# Fitting a minibinder to the helix and strand edge of SsgA

A leucine near the target's C-terminus stands out at this site, surrounded by side chains from several helices of a 92-residue minibinder. The target is SsgA from Streptacidiphilus, a Streptomyces-type sporulation and cell division protein. All structures and binding effects here are computed, and would need confirming by experiment.

Target sequence: MSMRISHDLIAYQVLSDRRSRAVATRLEYDDRRPHEVRVVFHTDRRDAVAWVFARDLLLDGLGAPSGCGDVRIQPSARGDGHLLSLLLTGEDGVALIELPAAEVGAFALQSLRLVPRGREPQPPDLDALTAQLLA

Starting binder: SEEEERRRIKELGFSEEDKKILREILEIAKKLNEQGGIEKEKKKLLKKIKEKVKKLKYPKLRKILEYLHDWGIGPAFVKILLIFLERIVKNI

Predicted structure:
Amino acid sequence: MSMRISHDLIAYQVLSDRRSRAVATRLEYDDRRPHEVRVVFHTDRRDAVAWVFARDLLLDGLGAPSGCGDVRIQPSARGDGHLLSLLLTGEDGVALIELPAAEVGAFALQSLRLVPRGREPQPPDLDALTAQLLA
Amino acid sequence: SEEEERRRIKELGFSEEDKKILREILEIAKKLNEQGGIEKEKKKLLKKIKEKVKKLKYPKLRKILEYLHDWGIGPAFVKILLIFLERIVKNI
Repeated sequence: MSMRISHDLIAYQVLSDRRSRAVATRLEYDDRRPHEVRVVFHTDRRDAVAWVFARDLLLDGLGAPSGCGDVRIQPSARGDGHLLSLLLTGEDGVALIELPAAEVGAFALQSLRLVPRGREPQPPDLDALTAQLLA
Repeated sequence: SEEEERRRIKELGFSEEDKKILREILEIAKKLNEQGGIEKEKKKLLKKIKEKVKKLKYPKLRKILEYLHDWGIGPAFVKILLIFLERIVKNI
């Protein structure tokens, strides 16, 4: 049937130059949705918040700045190669989250073993859909 | 050819109510087409699209859009939904 992988880690939400907050975090990948990853943040006081974004955004972000919208990912200048920066823009504002790059990299590799990059099922053919409408 | 396709889409003669619904779905799809976001919010947008698609009276269009909707919030499938809607709405 379908396959799912997950990886638990501690992320840190940057609050200021000297303050951060630990956030229990789960990375999830499901071969039924092979183009995306799901990141679940658990806080002590509220229901978990899940973010969904392109897997390619994460894969590219491990090595260089990636994204131009509500999710931006890049290696962190603060981590000496050990941290990944995740900038999340929501209705309530912007959150800067730092993740251990090695653990994210391990998760990314697991997702690639499940569905290799370039081997994801392709979306429906636009020209075929248009022809179907016009038939 | 692209011009023949445009003409044929226009000739389908969608009702004014279906045109309004399609424009509404397009605007929701633009919001949904961001590469990331809070899952709960994206699911709400997808549900709104589903409800509006059910109101379309042109059966072939409704069936195509229901098919695309069932692929979920994945970025590749949302992008095809958006491009398909833009192609139709531009020509009605």

That leucine is L133, on a target helix that also presents L126, L129 and L134, just past P123 and P124. Elsewhere, the binder pairs its backbone with the target strand running from V49 to A54. Each step makes swaps in the best design so far and is compared with it.

## Step 1: E39R, K60I, I80T

With E39R, K60I and I80T, the binder is predicted to bind much more weakly, and the swaps are dropped. Originally, E39 forms a salt bridge with target R38, K60 hydrogen-bonds to the backbone of target A135, and I80 rests on target P123. Placing arginine against arginine is a plausible culprit, but the variant cannot be positioned reliably and no swap is tested alone.

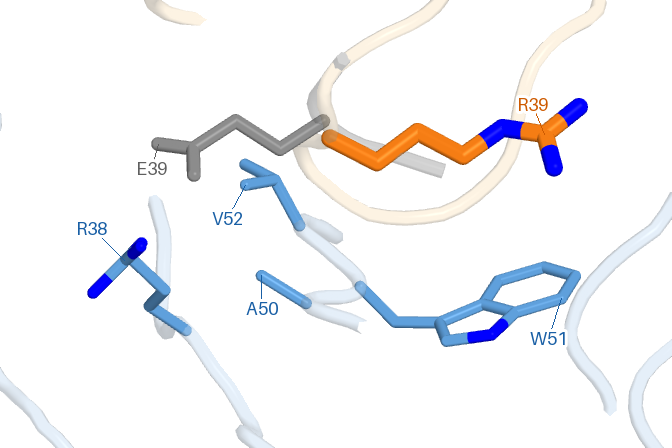
E39R laid onto the earlier pose, with the old side chain gray, the new one orange, and target R38, A50, W51 and V52 blue. The close-ups each come from a single predicted structure, whose polar contacts are dashed; the discussion ignores those that don't recur across predictions.

## Step 2: I64E, L68V

The predicted effect of I64E with L68V is strongly negative, so the starting design stays. There, I64 lies against target Q132 and L133, and L68 against P124 and L129. The variant has no dependable binding geometry, probably because a charge and a shorter side chain suit this largely nonpolar surface poorly.

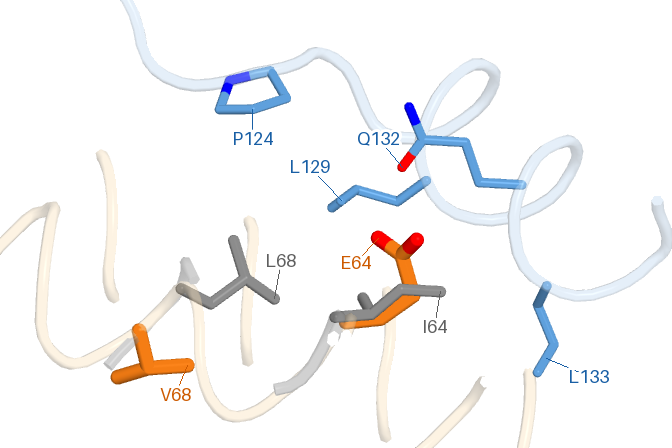
I64E and L68V beside target P124, L129, Q132 and L133.

## Step 3: I38N, I83K

Combining I38N and I83K has a large negative predicted effect, and neither is kept. I38 normally touches target W51, and I83 touches target L126. Losing hydrophobic cover on the tryptophan may be the cost, although the modelled complex is too uncertain to show where either new residue goes.

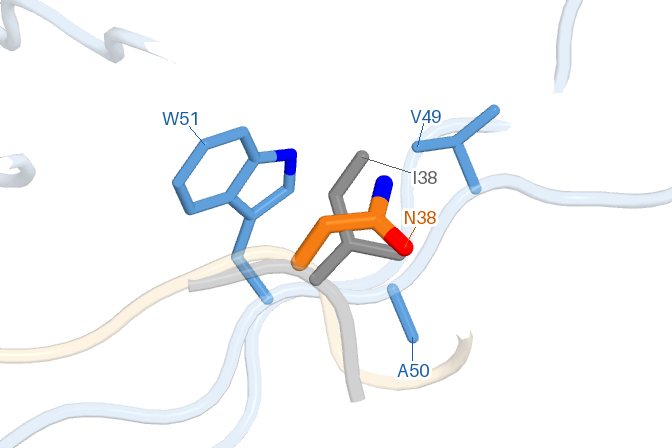
I38N next to target V49, A50 and W51.

## Step 4: Y58G, I80V

Y58G and I80V leave predicted binding about the same and are not adopted. The loop tyrosine only grazes target L133, so glycine gives up little. In helix 5, valine still reaches target P123, suggesting that a smaller hydrophobic residue suffices at position 80.

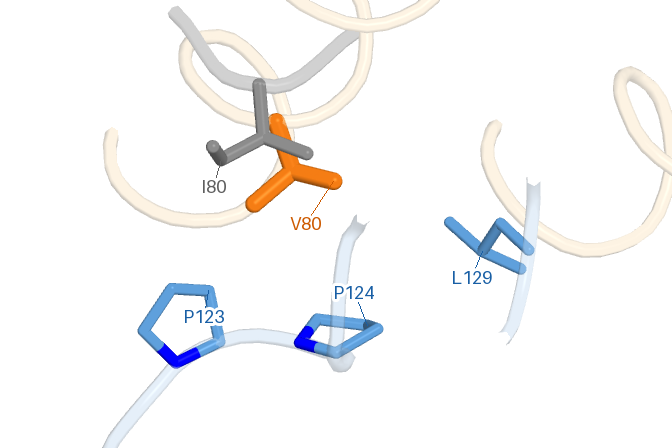
I80V with target P123, P124 and L129.

## Step 5: E34N, F77Y

The design with E34N and F77Y is predicted to bind more tightly and becomes the best design so far. Loop residue E34 holds a negative charge near target D70, whereas neutral asparagine hydrogen-bonds to that aspartate. Y77 keeps the phenylalanine's contacts with target P123 and P124. Relief of repulsion is the more obvious explanation, but the swaps share the credit.

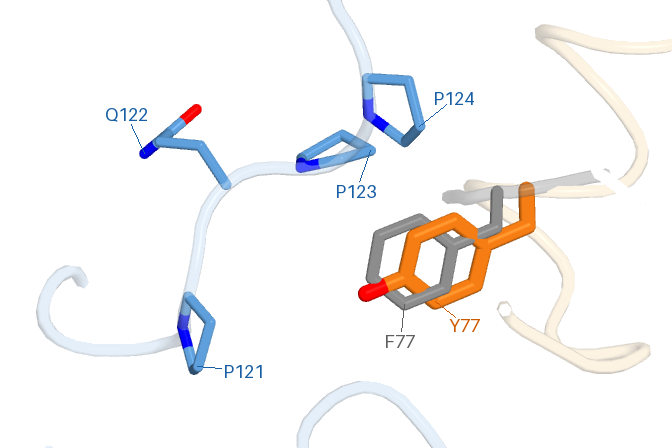
F77Y alongside target P121, Q122, P123 and P124.

## Step 6: Q35W, E41A, F84N

Together, Q35W, E41A and F84N have a negative predicted effect and are discarded. Position 35 trades hydrogen bonds to the backbone of target C68 and G69 for backbone pairing with A54 and contact with L57. E41A removes a charge near target E91. F84 covers target L126 and L129, while asparagine meets T130 instead; uncovering those leucines may outweigh any gain.

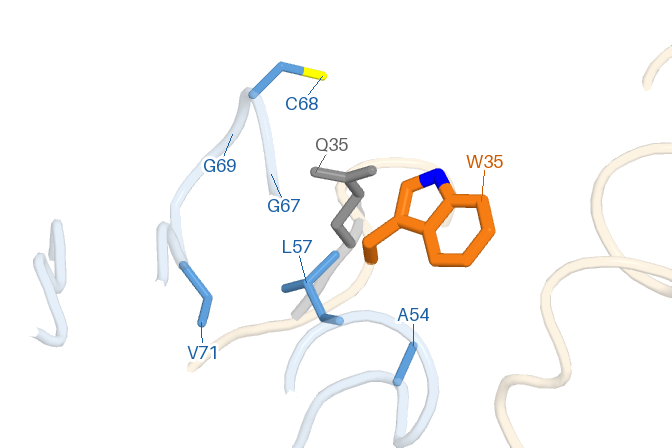
Q35W among target A54, L57, C68, G69 and V71.

## Step 7: I83E

On its own, I83E has a positive predicted effect and is carried forward. Glutamate lies against target L126 as isoleucine does, presumably through its methylene groups. This helix 5 position apparently needs no fully hydrophobic residue, though the contacts do not explain the gain.

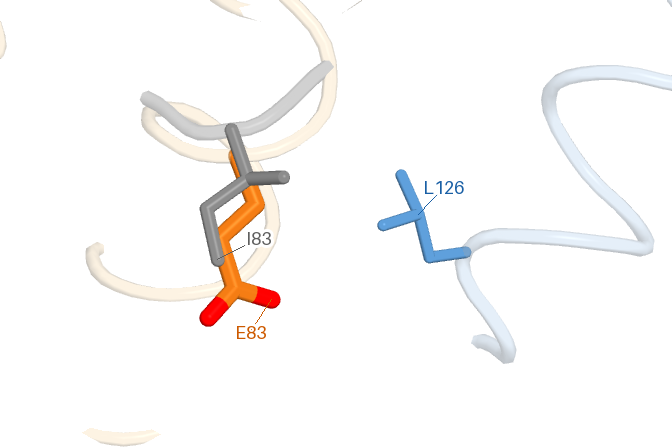
I83E beside target L126.

## Step 8: K42M, L82Y

After K42M and L82Y, the binder is predicted to bind more tightly, and both stay. Methionine in helix 3 reaches target V52, where lysine has no lasting contact. Neither residue at 82 engages the target steadily. Binder I9, P75 and F84 also pick up target L134, F53 and L133 respectively, so the benefit may come from a broader settling of the interface.

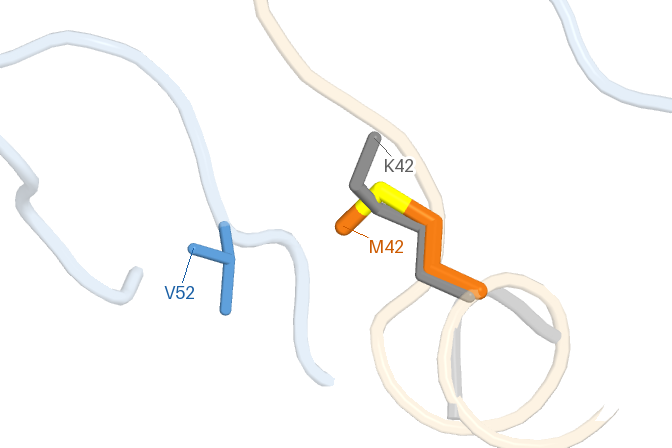
K42M next to target V52.

## Step 9: E5M, Y67W

Predicted binding is essentially unchanged by E5M and Y67W, which are left behind. M5 touches target T130 just as glutamate does, and W67 adds target L129 to the existing P124 contact. Binder I9 and M42 meanwhile lose target L134 and V52, so gains and losses may cancel.

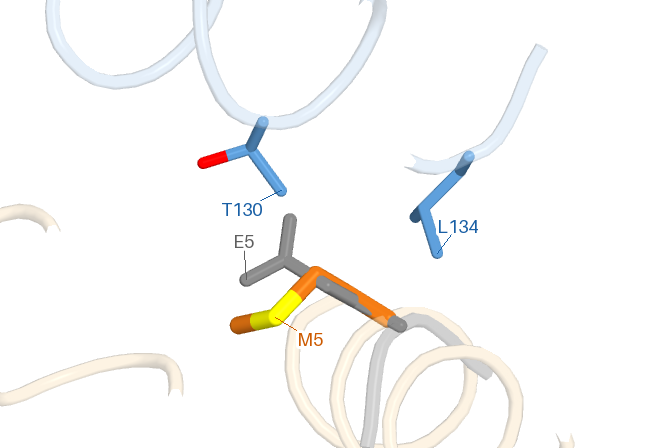
E5M near target T130 and L134.

## Step 10: R8F, G72Y

R8F with G72Y gives a design predicted to bind more weakly, and it is set aside. Phenylalanine stays against target L134 but lacks arginine's hydrogen bond to its backbone. Position 72 has no stable target contact either way, yet neighbouring binder I73 lets go of target V52. Added bulk in this glycine loop could be responsible, as could the ring at 8.

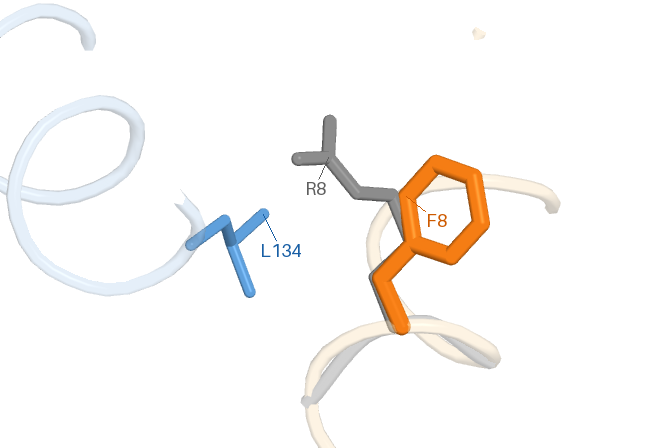
R8F beside target L134.

## Step 11: G37V, W71D, A76I

For G37V, W71D and A76I, the predicted effect is negative, and none is retained. V37 preserves the backbone hydrogen bond with target V52, and I76 adds target P123 to its H35 contact. However, D71 loses the tryptophan's contact with target P124, and binder I73 and I80 slip off V52 and P123. Looser packing in this region may explain the result.

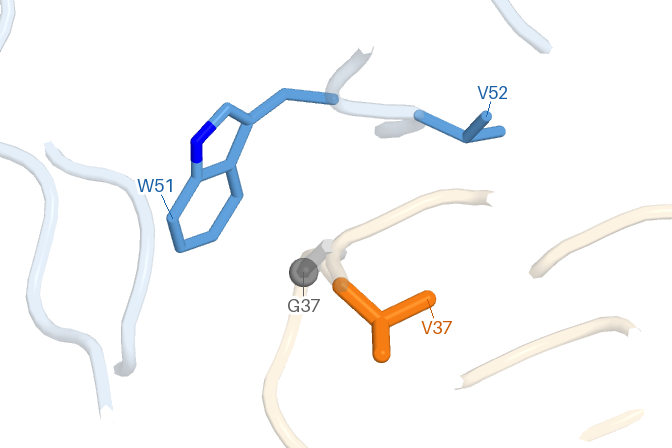
G37V with target W51 and V52.

## Step 12: E5M, A76Q

Pairing E5M with A76Q makes no appreciable difference to predicted binding, so the best design so far stands. M5 again meets target T130. Q76 keeps alanine's contact with target H35, adds a hydrogen bond to it and reaches P123, while binder M42 loses target V52. An extra hydrogen bond need not pay, since polar groups give up water to form it.

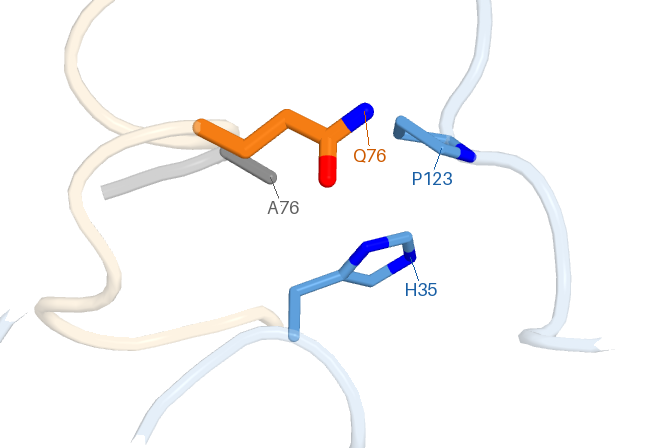
A76Q near target H35 and P123.

## Step 13: K60H, R87S

With K60H and R87S, the design is predicted to bind more weakly and is dropped. H60 remains on target L133, moving its hydrogen bond from the backbone of A135 to that of Q132. R87 lies along target L126, forms a salt bridge with D127 and hydrogen-bonds to T130, whereas serine merely brushes L126. That loss seems the likelier cause.

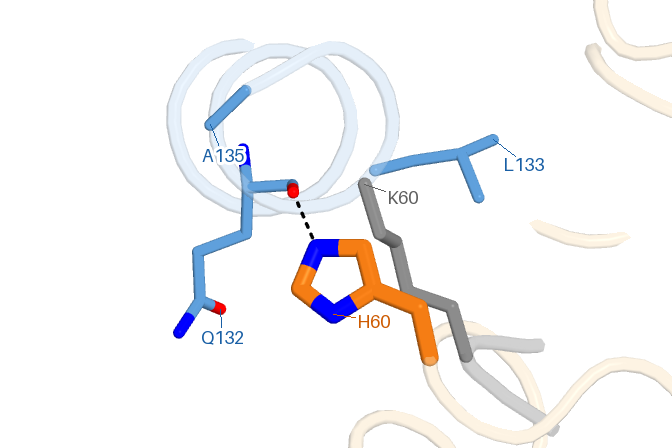
K60H with target Q132, L133 and A135.

## Step 14: Q35G, H69L, G74D

The predicted effect of Q35G, H69L and G74D is positive, and all are kept. G35 gives up glutamine's backbone pairing with target A54 and only skims L57, but adjacent binder N34 gains a backbone hydrogen bond with target D70. Glycine's flexibility may permit that adjustment. D74 now rests on target H35, despite the like charge of target E36 nearby, and position 69 has no persistent contact before or after. Which swap helps is unresolved.

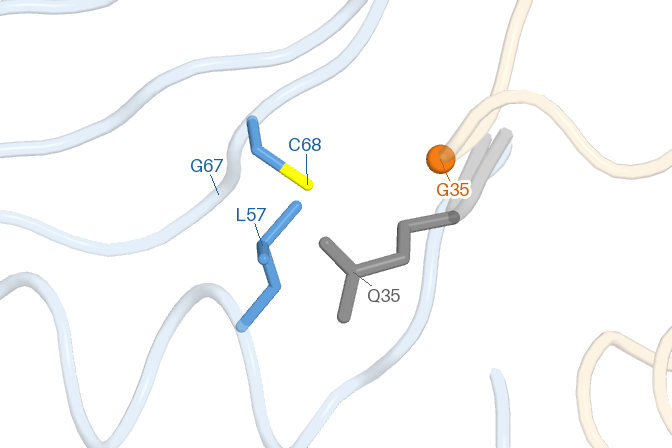
Q35G near target L57, G67 and C68.

## Step 15: L12F, E41V, Y77S

A binder carrying L12F, E41V and Y77S is predicted to bind more weakly and goes no further. F12 retains target L133 and L134, and V41 removes the charge near target E91. S77 still touches target P123, but binder I80 loses P123, D125 and L126. Perhaps the ring at 77 helps seat helix 5, or the larger residue at 12 shifts the target helix.

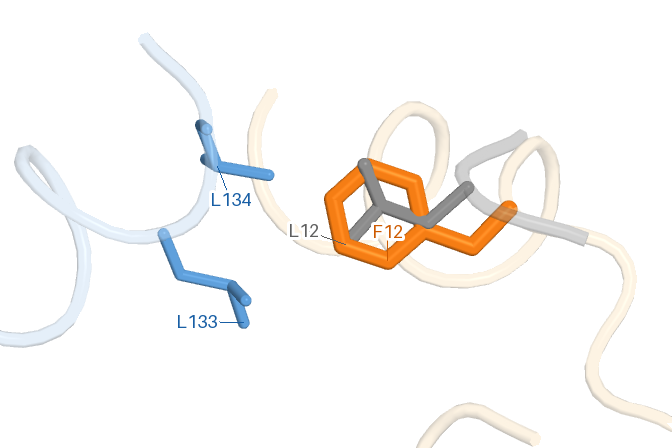
L12F against target L133 and L134.

## Step 16: I9N, E39Q, L61Y

I9N, E39Q and L61Y have a negative predicted effect and are rejected. Asparagine loses isoleucine's hold on target L134. Q39 keeps its backbone pairing with target A50, but the salt bridge to R38 becomes a hydrogen bond. Y61 stays on target L133 while binder L12 leaves it, possibly through crowding. Any of these could contribute.

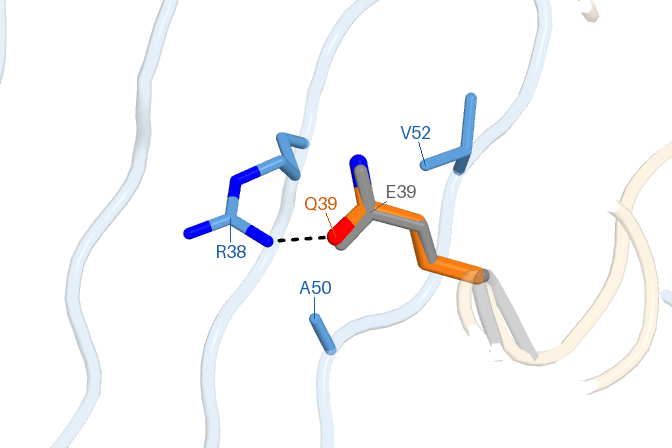
E39Q with target R38, A50 and V52.

## Step 17: I9K, Y77Q

Given I9K and Y77Q, the binder is predicted to bind more weakly, so neither stays. Lysine fails to keep the contact with target L134, and glutamine scarcely reaches target P123, where tyrosine sits. Both swaps put polar groups by nonpolar surfaces, a likely cost that fits steps 15 and 16.

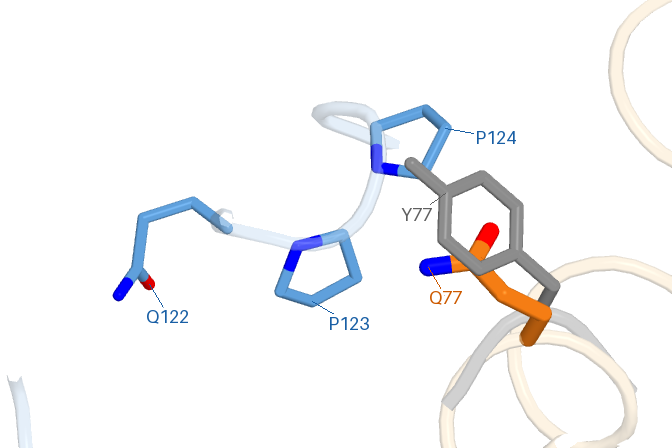
Y77Q alongside target Q122, P123 and P124.

## Step 18: I88V

I88V is roughly neutral for predicted binding and is not taken up. Valine, a carbon smaller, nearly loses isoleucine's contact with target L133. Other binder residues surrounding that leucine probably make this contact dispensable.

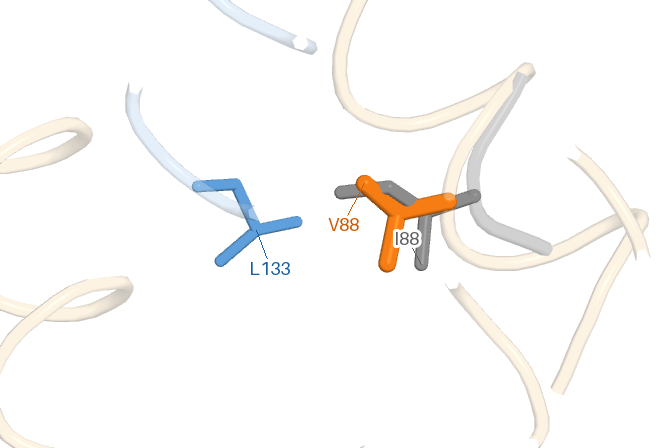
I88V beside target L133.

## Step 19: R8S

With R8S, predicted binding holds about level, and arginine stays. Serine still touches target L134 without the hydrogen bond to its backbone. That bond therefore seems to matter little, which points to the phenylalanine itself or G72Y as the trouble in step 10.

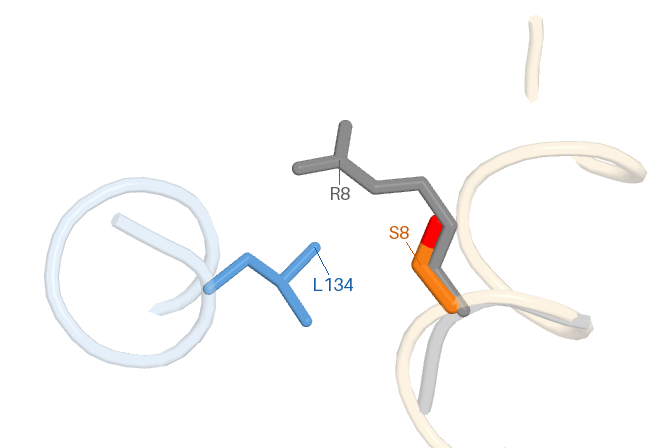
R8S next to target L134.

## What this target wants

The overall best design comes from step 14 and is predicted to bind much more tightly than the start. It carries E34N, Q35G, K42M, H69L, G74D, F77Y, L82Y and I83E.

Final binder: SEEEERRRIKELGFSEEDKKILREILEIAKKLNNGGGIEKEMKKLLKKIKEKVKKLKYPKLRKILEYLLDWGIDPAYVKILYEFLERIVKNI

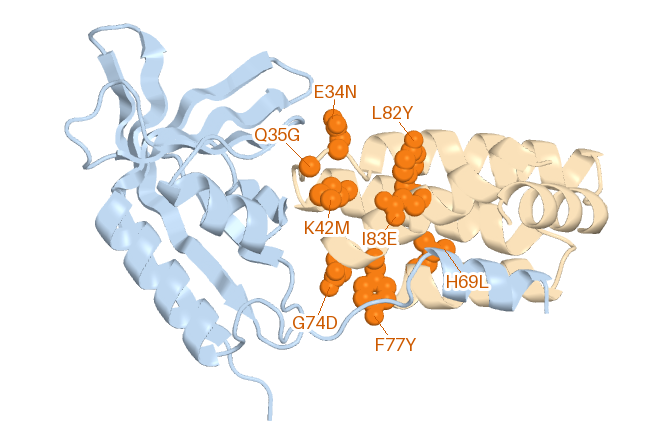
The final complex, with the target pale blue, the binder pale orange and side chains that differ from the start as orange spheres.

The predictions favor hydrophobic cover for the target's C-terminal leucines from binder I9, L12, L61, I64, L68 and F84, with R87 pairing with target D127. Over target P123, they favor an aromatic ring at 77 and an aliphatic residue at 80. Along the strand, they favor backbone pairing through 37 and 39, a hydrophobic residue at 38 against target W51, and glutamate at 39 facing target R38. Near target D70, the preferred design has a neutral hydrogen-bonding residue at 34 followed by glycine.

Position 83 is predicted to do better with glutamate than isoleucine, while methionine at 5, serine at 8 and valine at 88 are tolerated. Most other preferences are inferred from grouped swaps. With that caution, the predictions argue against a positive charge at 39, polar replacements at 9, 38, 64 or 84, losing the ring at 77, and shortening R87.